Biochemist: The target is a DRBM domain-containing protein from an unclassified Peniophora, possibly just one domain of it.

Target sequence: MSEQVPKFSDSIDYIVRLHNYLSRIKQVDKFEWVCSVSGAANNHIHTAQAKLNGEVIAIGTGSARNVAKRLAAYDALSKLEPGQLV

Starting binder: MSLLERKIEIAEEYAKKFKEKLKERFRVKYEIKQIGNHLYAEVWIFNSNGKYLRVYMPPLDIDDDDDDDDEKMLENYIKENTPEIIEELSQ

All structures and binding effects here are computed, not measured.

The first step is Asp63Glu. What happens?

Structural biologist: Asp63, in a binder loop, forms a salt bridge with the target's Arg65. The variant is a much poorer predicted binder, with no reliable placement on the target. The charge is preserved, so the extra length may be the problem.

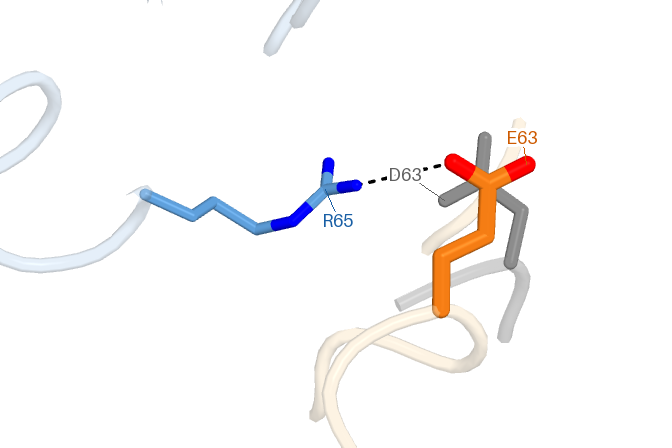
Asp63Glu beside target Arg65, with the old side chain gray, the new one orange and target residues blue. In every panel, a dashed line is a polar contact in that particular model; the text counts only contacts that most of the models share.

Biochemist: What about Asp69Thr?

Structural biologist: Asp69, in the binder's second helix, rests against the target's Asn66. Predicted binding is about the same, so the starting design remains the current lead. Threonine keeps that contact, though binder Asp61 stops packing on target Arg65. A charge seems unnecessary at 69.

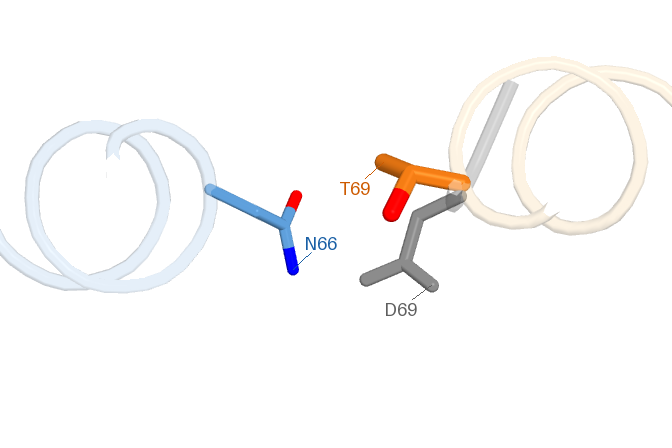
Asp69Thr with target Asn66.

Biochemist: And His38Asn?

Structural biologist: His38, on the binder's second strand, packs against target Glu32 and hydrogen bonds to the backbone of target Trp33. Asparagine makes a far poorer predicted binder, with no dependable pose. It can form hydrogen bonds too, but may lack the ring's reach and packing surface.

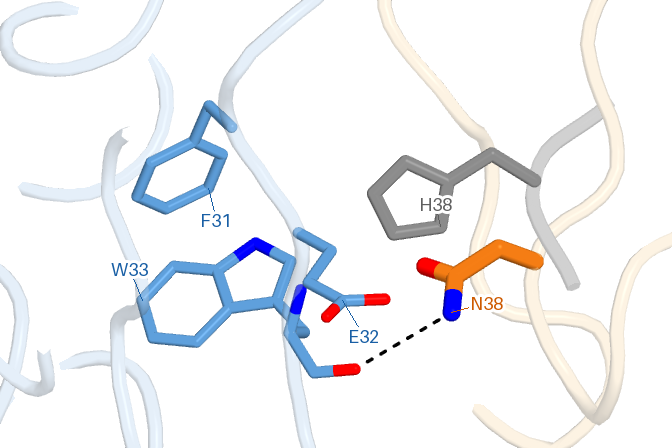
His38Asn with target Phe31, Glu32 and Trp33.

Biochemist: How does Asp61Lys fare?

Structural biologist: This loop aspartate lies against the target's Arg65 and forms salt bridges with it and with Lys69. The mutation yields a much poorer predicted binder whose position is uncertain. Lysine would bring positive charge to an already positive patch, so repulsion is a likely cause.

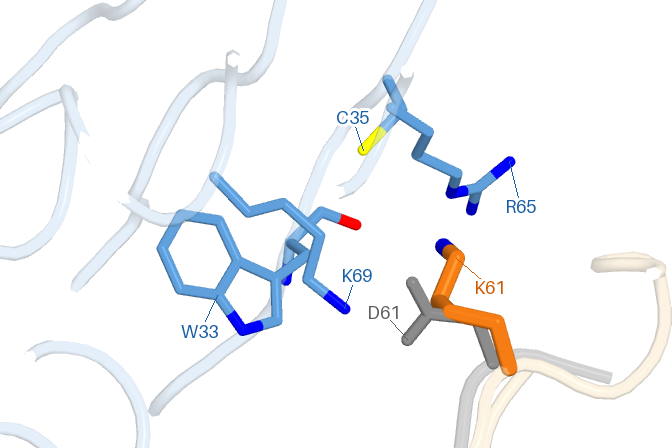
Asp61Lys laid onto the earlier design's pose, with target Trp33, Cys35, Arg65 and Lys69.

Biochemist: What does Tyr77Trp do?

Structural biologist: Tyr77, in the second helix, sits against the target's Val16 and His19. This variant is a poorer predicted binder. Tryptophan trades that packing for a hydrogen bond to target Asn20. Binder Tyr40 and Met57 pick up contacts with target His19, while His38 leaves target Glu32 and Trp33 for Lys69, and Asp64 stops packing on Arg65. The larger ring appears to shift the whole interface.

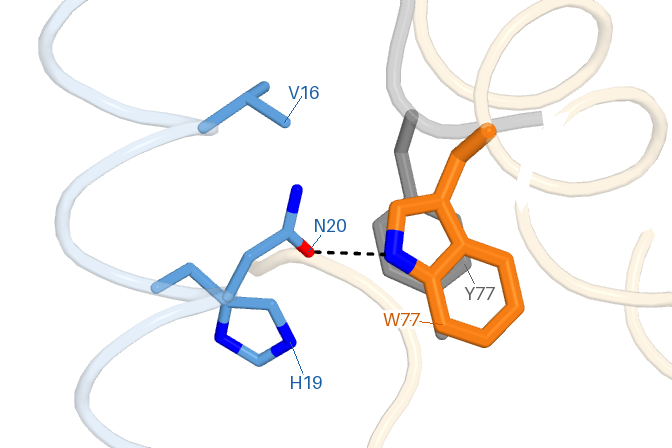
Tyr77Trp with target Val16, His19 and Asn20.

Biochemist: And Pro58Tyr?

Structural biologist: Pro58 is a loop residue nestled against the target's His19. With tyrosine, the design is a far poorer predicted binder and cannot be placed with confidence. Proline is compact and restrains the backbone, and either property could matter here.

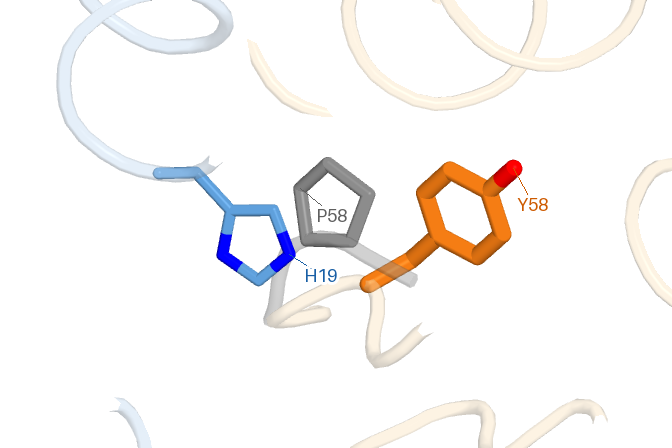
Pro58Tyr laid onto the earlier design's pose, with target His19.

Biochemist: What comes of Asp61Glu?

Structural biologist: Asp61, again, pairs with the target's Arg65 and Lys69 and packs on the arginine. Glutamate gives a better predicted binder, which becomes the current lead. It keeps the salt bridges and now packs against target Trp33 and Lys69 instead, while binder Tyr40 gains a hydrogen bond to the backbone of target Val28. The extra methylene probably lets the same charge sit more snugly.

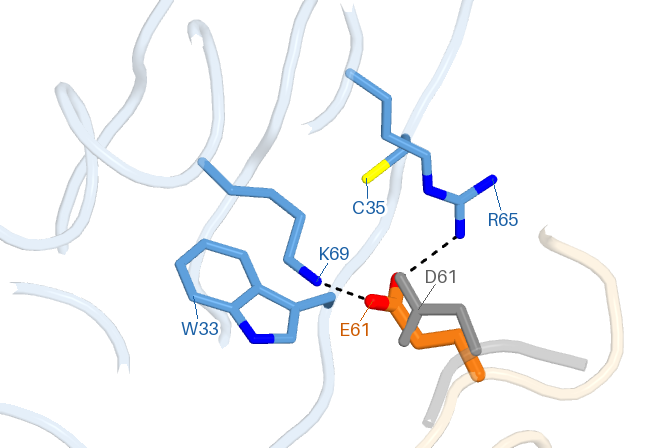
Asp61Glu with target Trp33, Cys35, Arg65 and Lys69.

Biochemist: From that design, what about Glu61Ala?

Structural biologist: Glu61 supplies the salt bridges and packing just described. The alanine version is a much poorer predicted binder, lacking a trustworthy pose. Together with the lysine result, this suggests that the site needs a negative charge, and that merely avoiding a positive one is not enough.

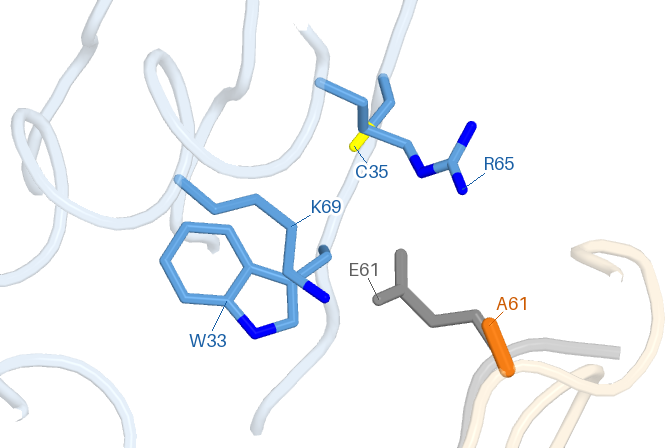
Glu61Ala with target Trp33, Cys35, Arg65 and Lys69.

Biochemist: How about His38Glu?

Structural biologist: In the current lead, His38 hydrogen bonds to the backbone of target Phe31 and Trp33 and packs against Phe31 and Glu32. The result is a far poorer predicted binder, with no clear docking position. Glutamate normally cannot donate a hydrogen bond and might repel Glu32. Since neutral asparagine also fares badly, the ring itself probably matters.

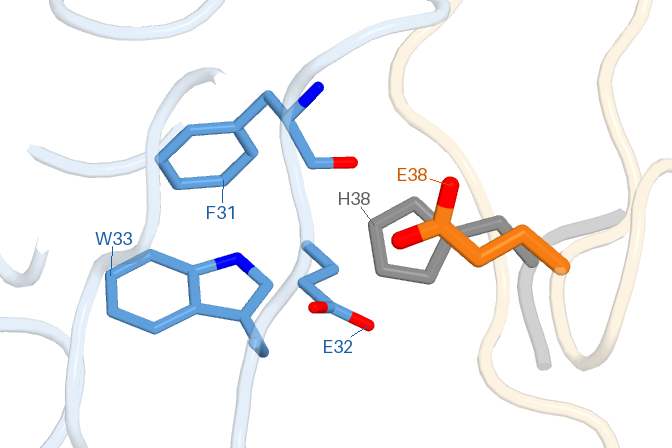
His38Glu laid onto the earlier design's pose, with target Phe31, Glu32 and Trp33.

Biochemist: What happens with Tyr77Phe?

Structural biologist: Tyr77 still leans on the target's Val16 and His19. Phenylalanine makes this a much poorer predicted binder, and its placement is unreliable. Only the hydroxyl is removed, and that group has no evident hydrogen bond to the target, so the contacts do not explain the drop.

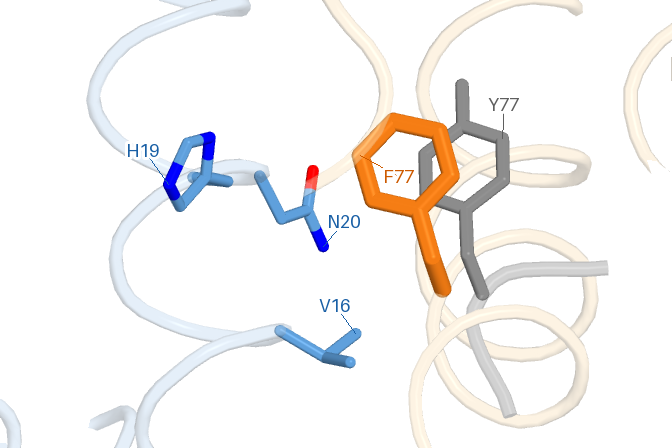
Tyr77Phe with target Val16, His19 and Asn20.

Biochemist: And the same exchange on the second strand, Tyr40Phe?

Structural biologist: Tyr40 packs against the target's Val28 and hydrogen bonds to its backbone. The variant is a far poorer predicted binder, without a convincing pose. Phenylalanine cannot make that bond, though the cost might instead come from leaving a wholly nonpolar group here.

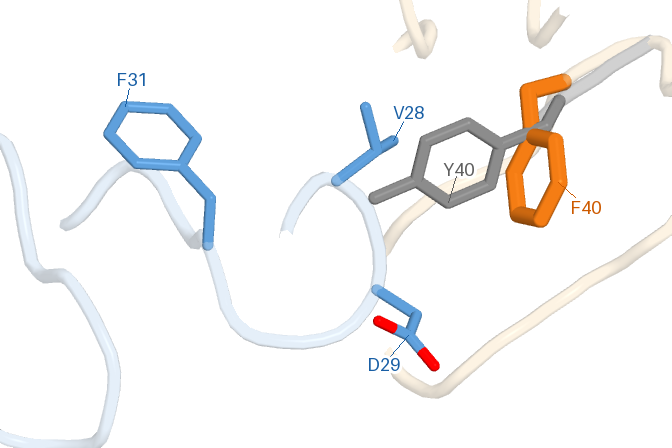
Tyr40Phe laid onto the earlier design's pose, with target Val28, Asp29 and Phe31.

Biochemist: What does Asn81Asp change?

Structural biologist: Asn81, in the second helix, hydrogen bonds to the target's Asn20. A much poorer predicted binder results, and how it sits is unresolved. Aspartate has nearly the same shape but replaces a hydrogen bond donor with a negative charge, so the neutral amide is likely what suits Asn20.

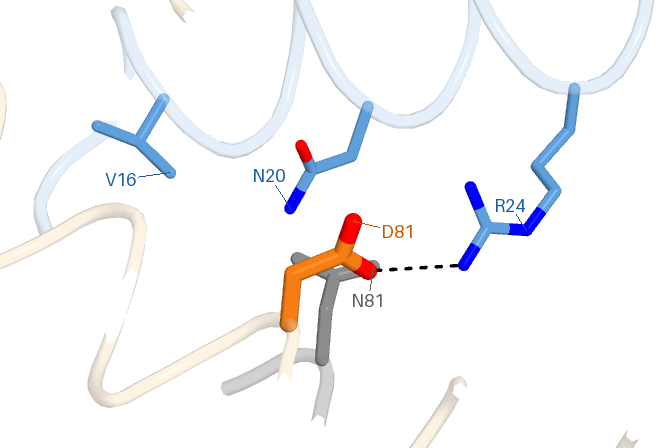
Asn81Asp with target Val16, Asn20 and Arg24.

Biochemist: How does Met73Phe turn out?

Structural biologist: Met73, on the same helix, touches the target's Ile15 in the current lead. The mutant is a far poorer predicted binder. Yet the ring reaches target Asp13, Val16 and Asn66 as well as Ile15, and binder Asp69 gains a hydrogen bond to Asn66, while Glu61 loses its packing on target Lys69. A rigid ring may fit less comfortably than flexible methionine, so touching more of the target need not help.

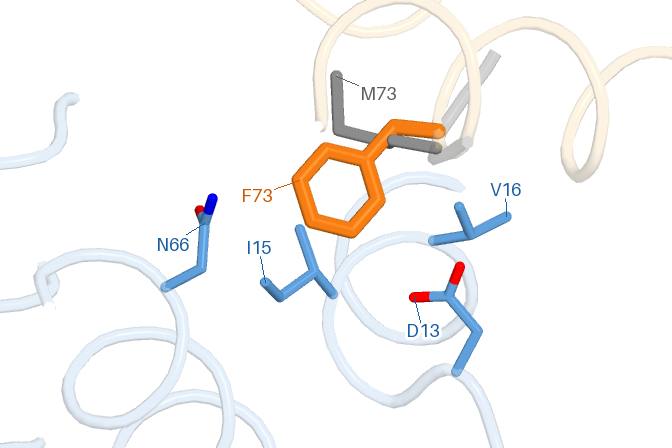
Met73Phe with target Asp13, Ile15, Val16 and Asn66.

Biochemist: And Asn76Glu?

Structural biologist: Asn76, a helical turn further along, packs against the target's Asp13 and hydrogen bonds to it. With glutamate there, the design is a much poorer predicted binder and has no well-defined pose. The mutation would set one carboxylate beside another, probably turning attraction into repulsion.

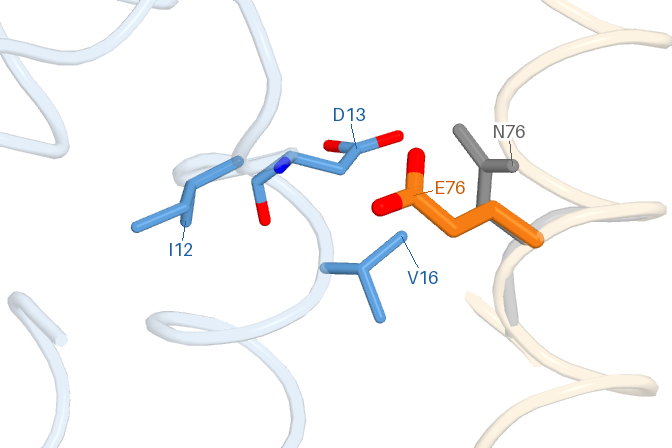
Asn76Glu laid onto the earlier design's pose, with target Ile12, Asp13 and Val16.

Biochemist: What about Lys72Glu?

Structural biologist: Lys72, also in that helix, only grazes the target's Asp13. This is a far poorer predicted binder, again with uncertain placement. So faint a contact hardly accounts for that. Reversing the charge might repel Asp13 from a distance, or unsettle a part of the binder already rich in acidic residues.

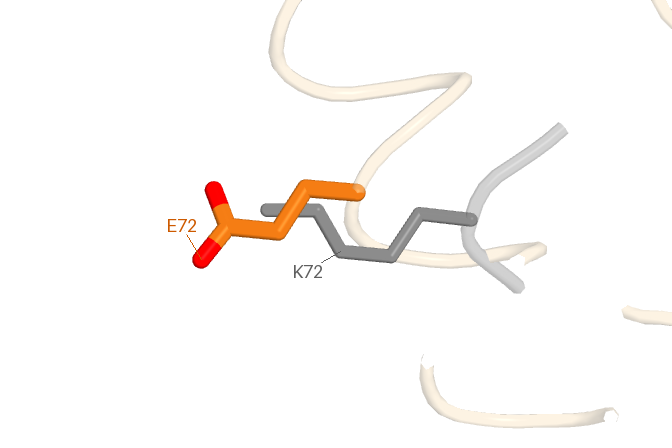
Close-up of Lys72Glu, with no target residue near enough to be drawn.

Biochemist: How does Tyr40Glu compare?

Structural biologist: Tyr40 has its packing and hydrogen bond at the target's Val28. Glutamate leaves the design a poorer predicted binder, though by less than phenylalanine does. Glu40 makes no lasting contact with the target. Binder His38 loses its packing on target Phe31 and its bond to Trp33, and Tyr56 comes away from Val28. Binder Glu61, Met73 and Glu80 gain contacts with target Arg65, Val16 and Asn20, respectively, apparently without compensating. Tyrosine may help seat the binder's strands.

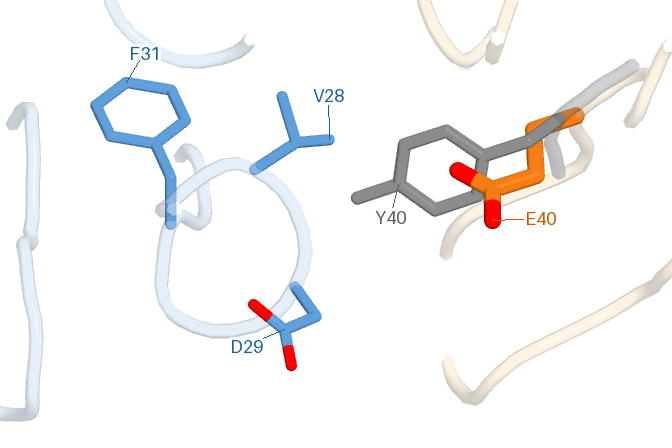
Tyr40Glu with target Val28, Asp29 and Phe31.

Biochemist: What about Tyr77Gln?

Structural biologist: Here again the tyrosine covers the target's Val16 and His19. The glutamine variant is a much poorer predicted binder, for which no credible pose emerges. Polarity alone seems insufficient, as does a plain ring. Tryptophan, the least damaging replacement, shares tyrosine's combination of a ring and a polar group, which may be what this position needs.

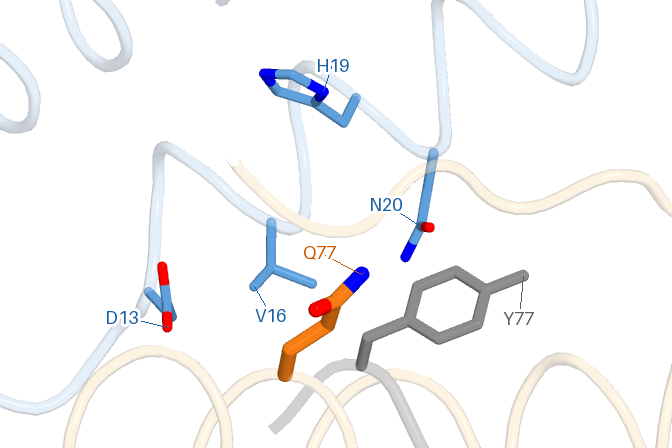
Tyr77Gln with target Asp13, Val16, His19 and Asn20.

Biochemist: And Asn37Tyr?

Structural biologist: Asn37, in the loop just before His38, has no persistent contact with the target. The mutation produces a far poorer predicted binder. Tyrosine finds no stable partner either, and binder His38, Glu61 and Glu80 lose their packing on target Phe31, Lys69 and Arg17, respectively. The effect is presumably indirect, perhaps because asparagine allows a turn shape that tyrosine disfavors.

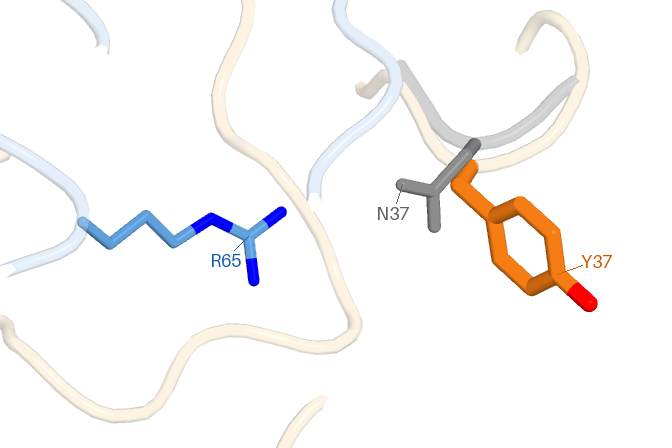
Asn37Tyr with target Arg65.

Biochemist: What does Tyr56Glu do?

Structural biologist: Tyr56, on the binder's third strand, packs against target Val28 and makes a backbone hydrogen bond with target His19. The variant is a better predicted binder and takes over as the current lead. Glu56 preserves those contacts and adds a hydrogen bond to target Ser23, whose hydroxyl is a natural partner for a carboxylate. That bond plausibly explains the gain, which comes even though binder Tyr40 loses its contacts with Val28.

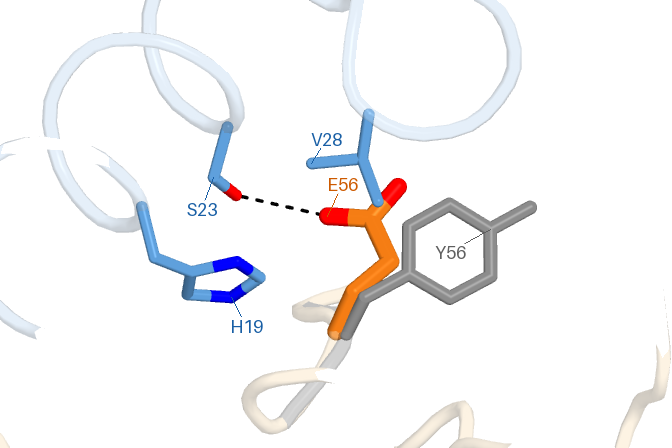
Tyr56Glu with target His19, Ser23 and Val28.

Biochemist: Which design comes out best overall?

Structural biologist: The one carrying Asp61Glu and Tyr56Glu. It is a better predicted binder than the start, and its interface is modelled with confidence.

Final binder: MSLLERKIEIAEEYAKKFKEKLKERFRVKYEIKQIGNHLYAEVWIFNSNGKYLRVEMPPLEIDDDDDDDDEKMLENYIKENTPEIIEELSQ

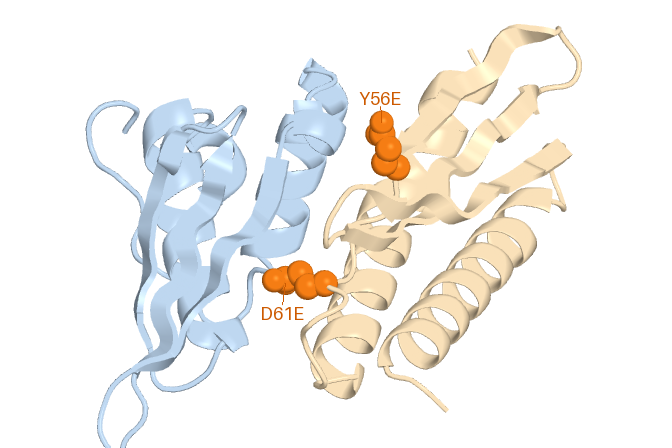
The whole final complex, with the target pale blue, the binder pale orange and the side chains that differ from the start as orange spheres.

Biochemist: So what does this target want from a binder?

Structural biologist: The predictions favor acidic side chains facing the target's Arg65 and Lys69, with length tuned to each position: glutamate at binder 61 and aspartate at 63. Binder Asp64 also pairs with Arg65, and Glu80 with Arg17, though neither is varied. Along the target's strand from Phe31 to Trp33, they favor histidine at 38.

Against the target helix running from Ile15 to Ser23, they favor flexible methionine at 73, tyrosine at 77, proline at 58 and glutamate at 56, which reaches Ser23. Neutral amides at 76 and 81 suit the target's Asp13 and Asn20. Binder position 69 tolerates threonine, while Asn37, Tyr40 and Lys72 appear worth keeping despite little direct contact in the final model.

The computed results argue against removing or reversing the charge at 61, placing acids at 38, 72, 76 or 81, adding bulk at 37, 58, 73 or 77, and stripping the hydroxyl from Tyr40 or Tyr77.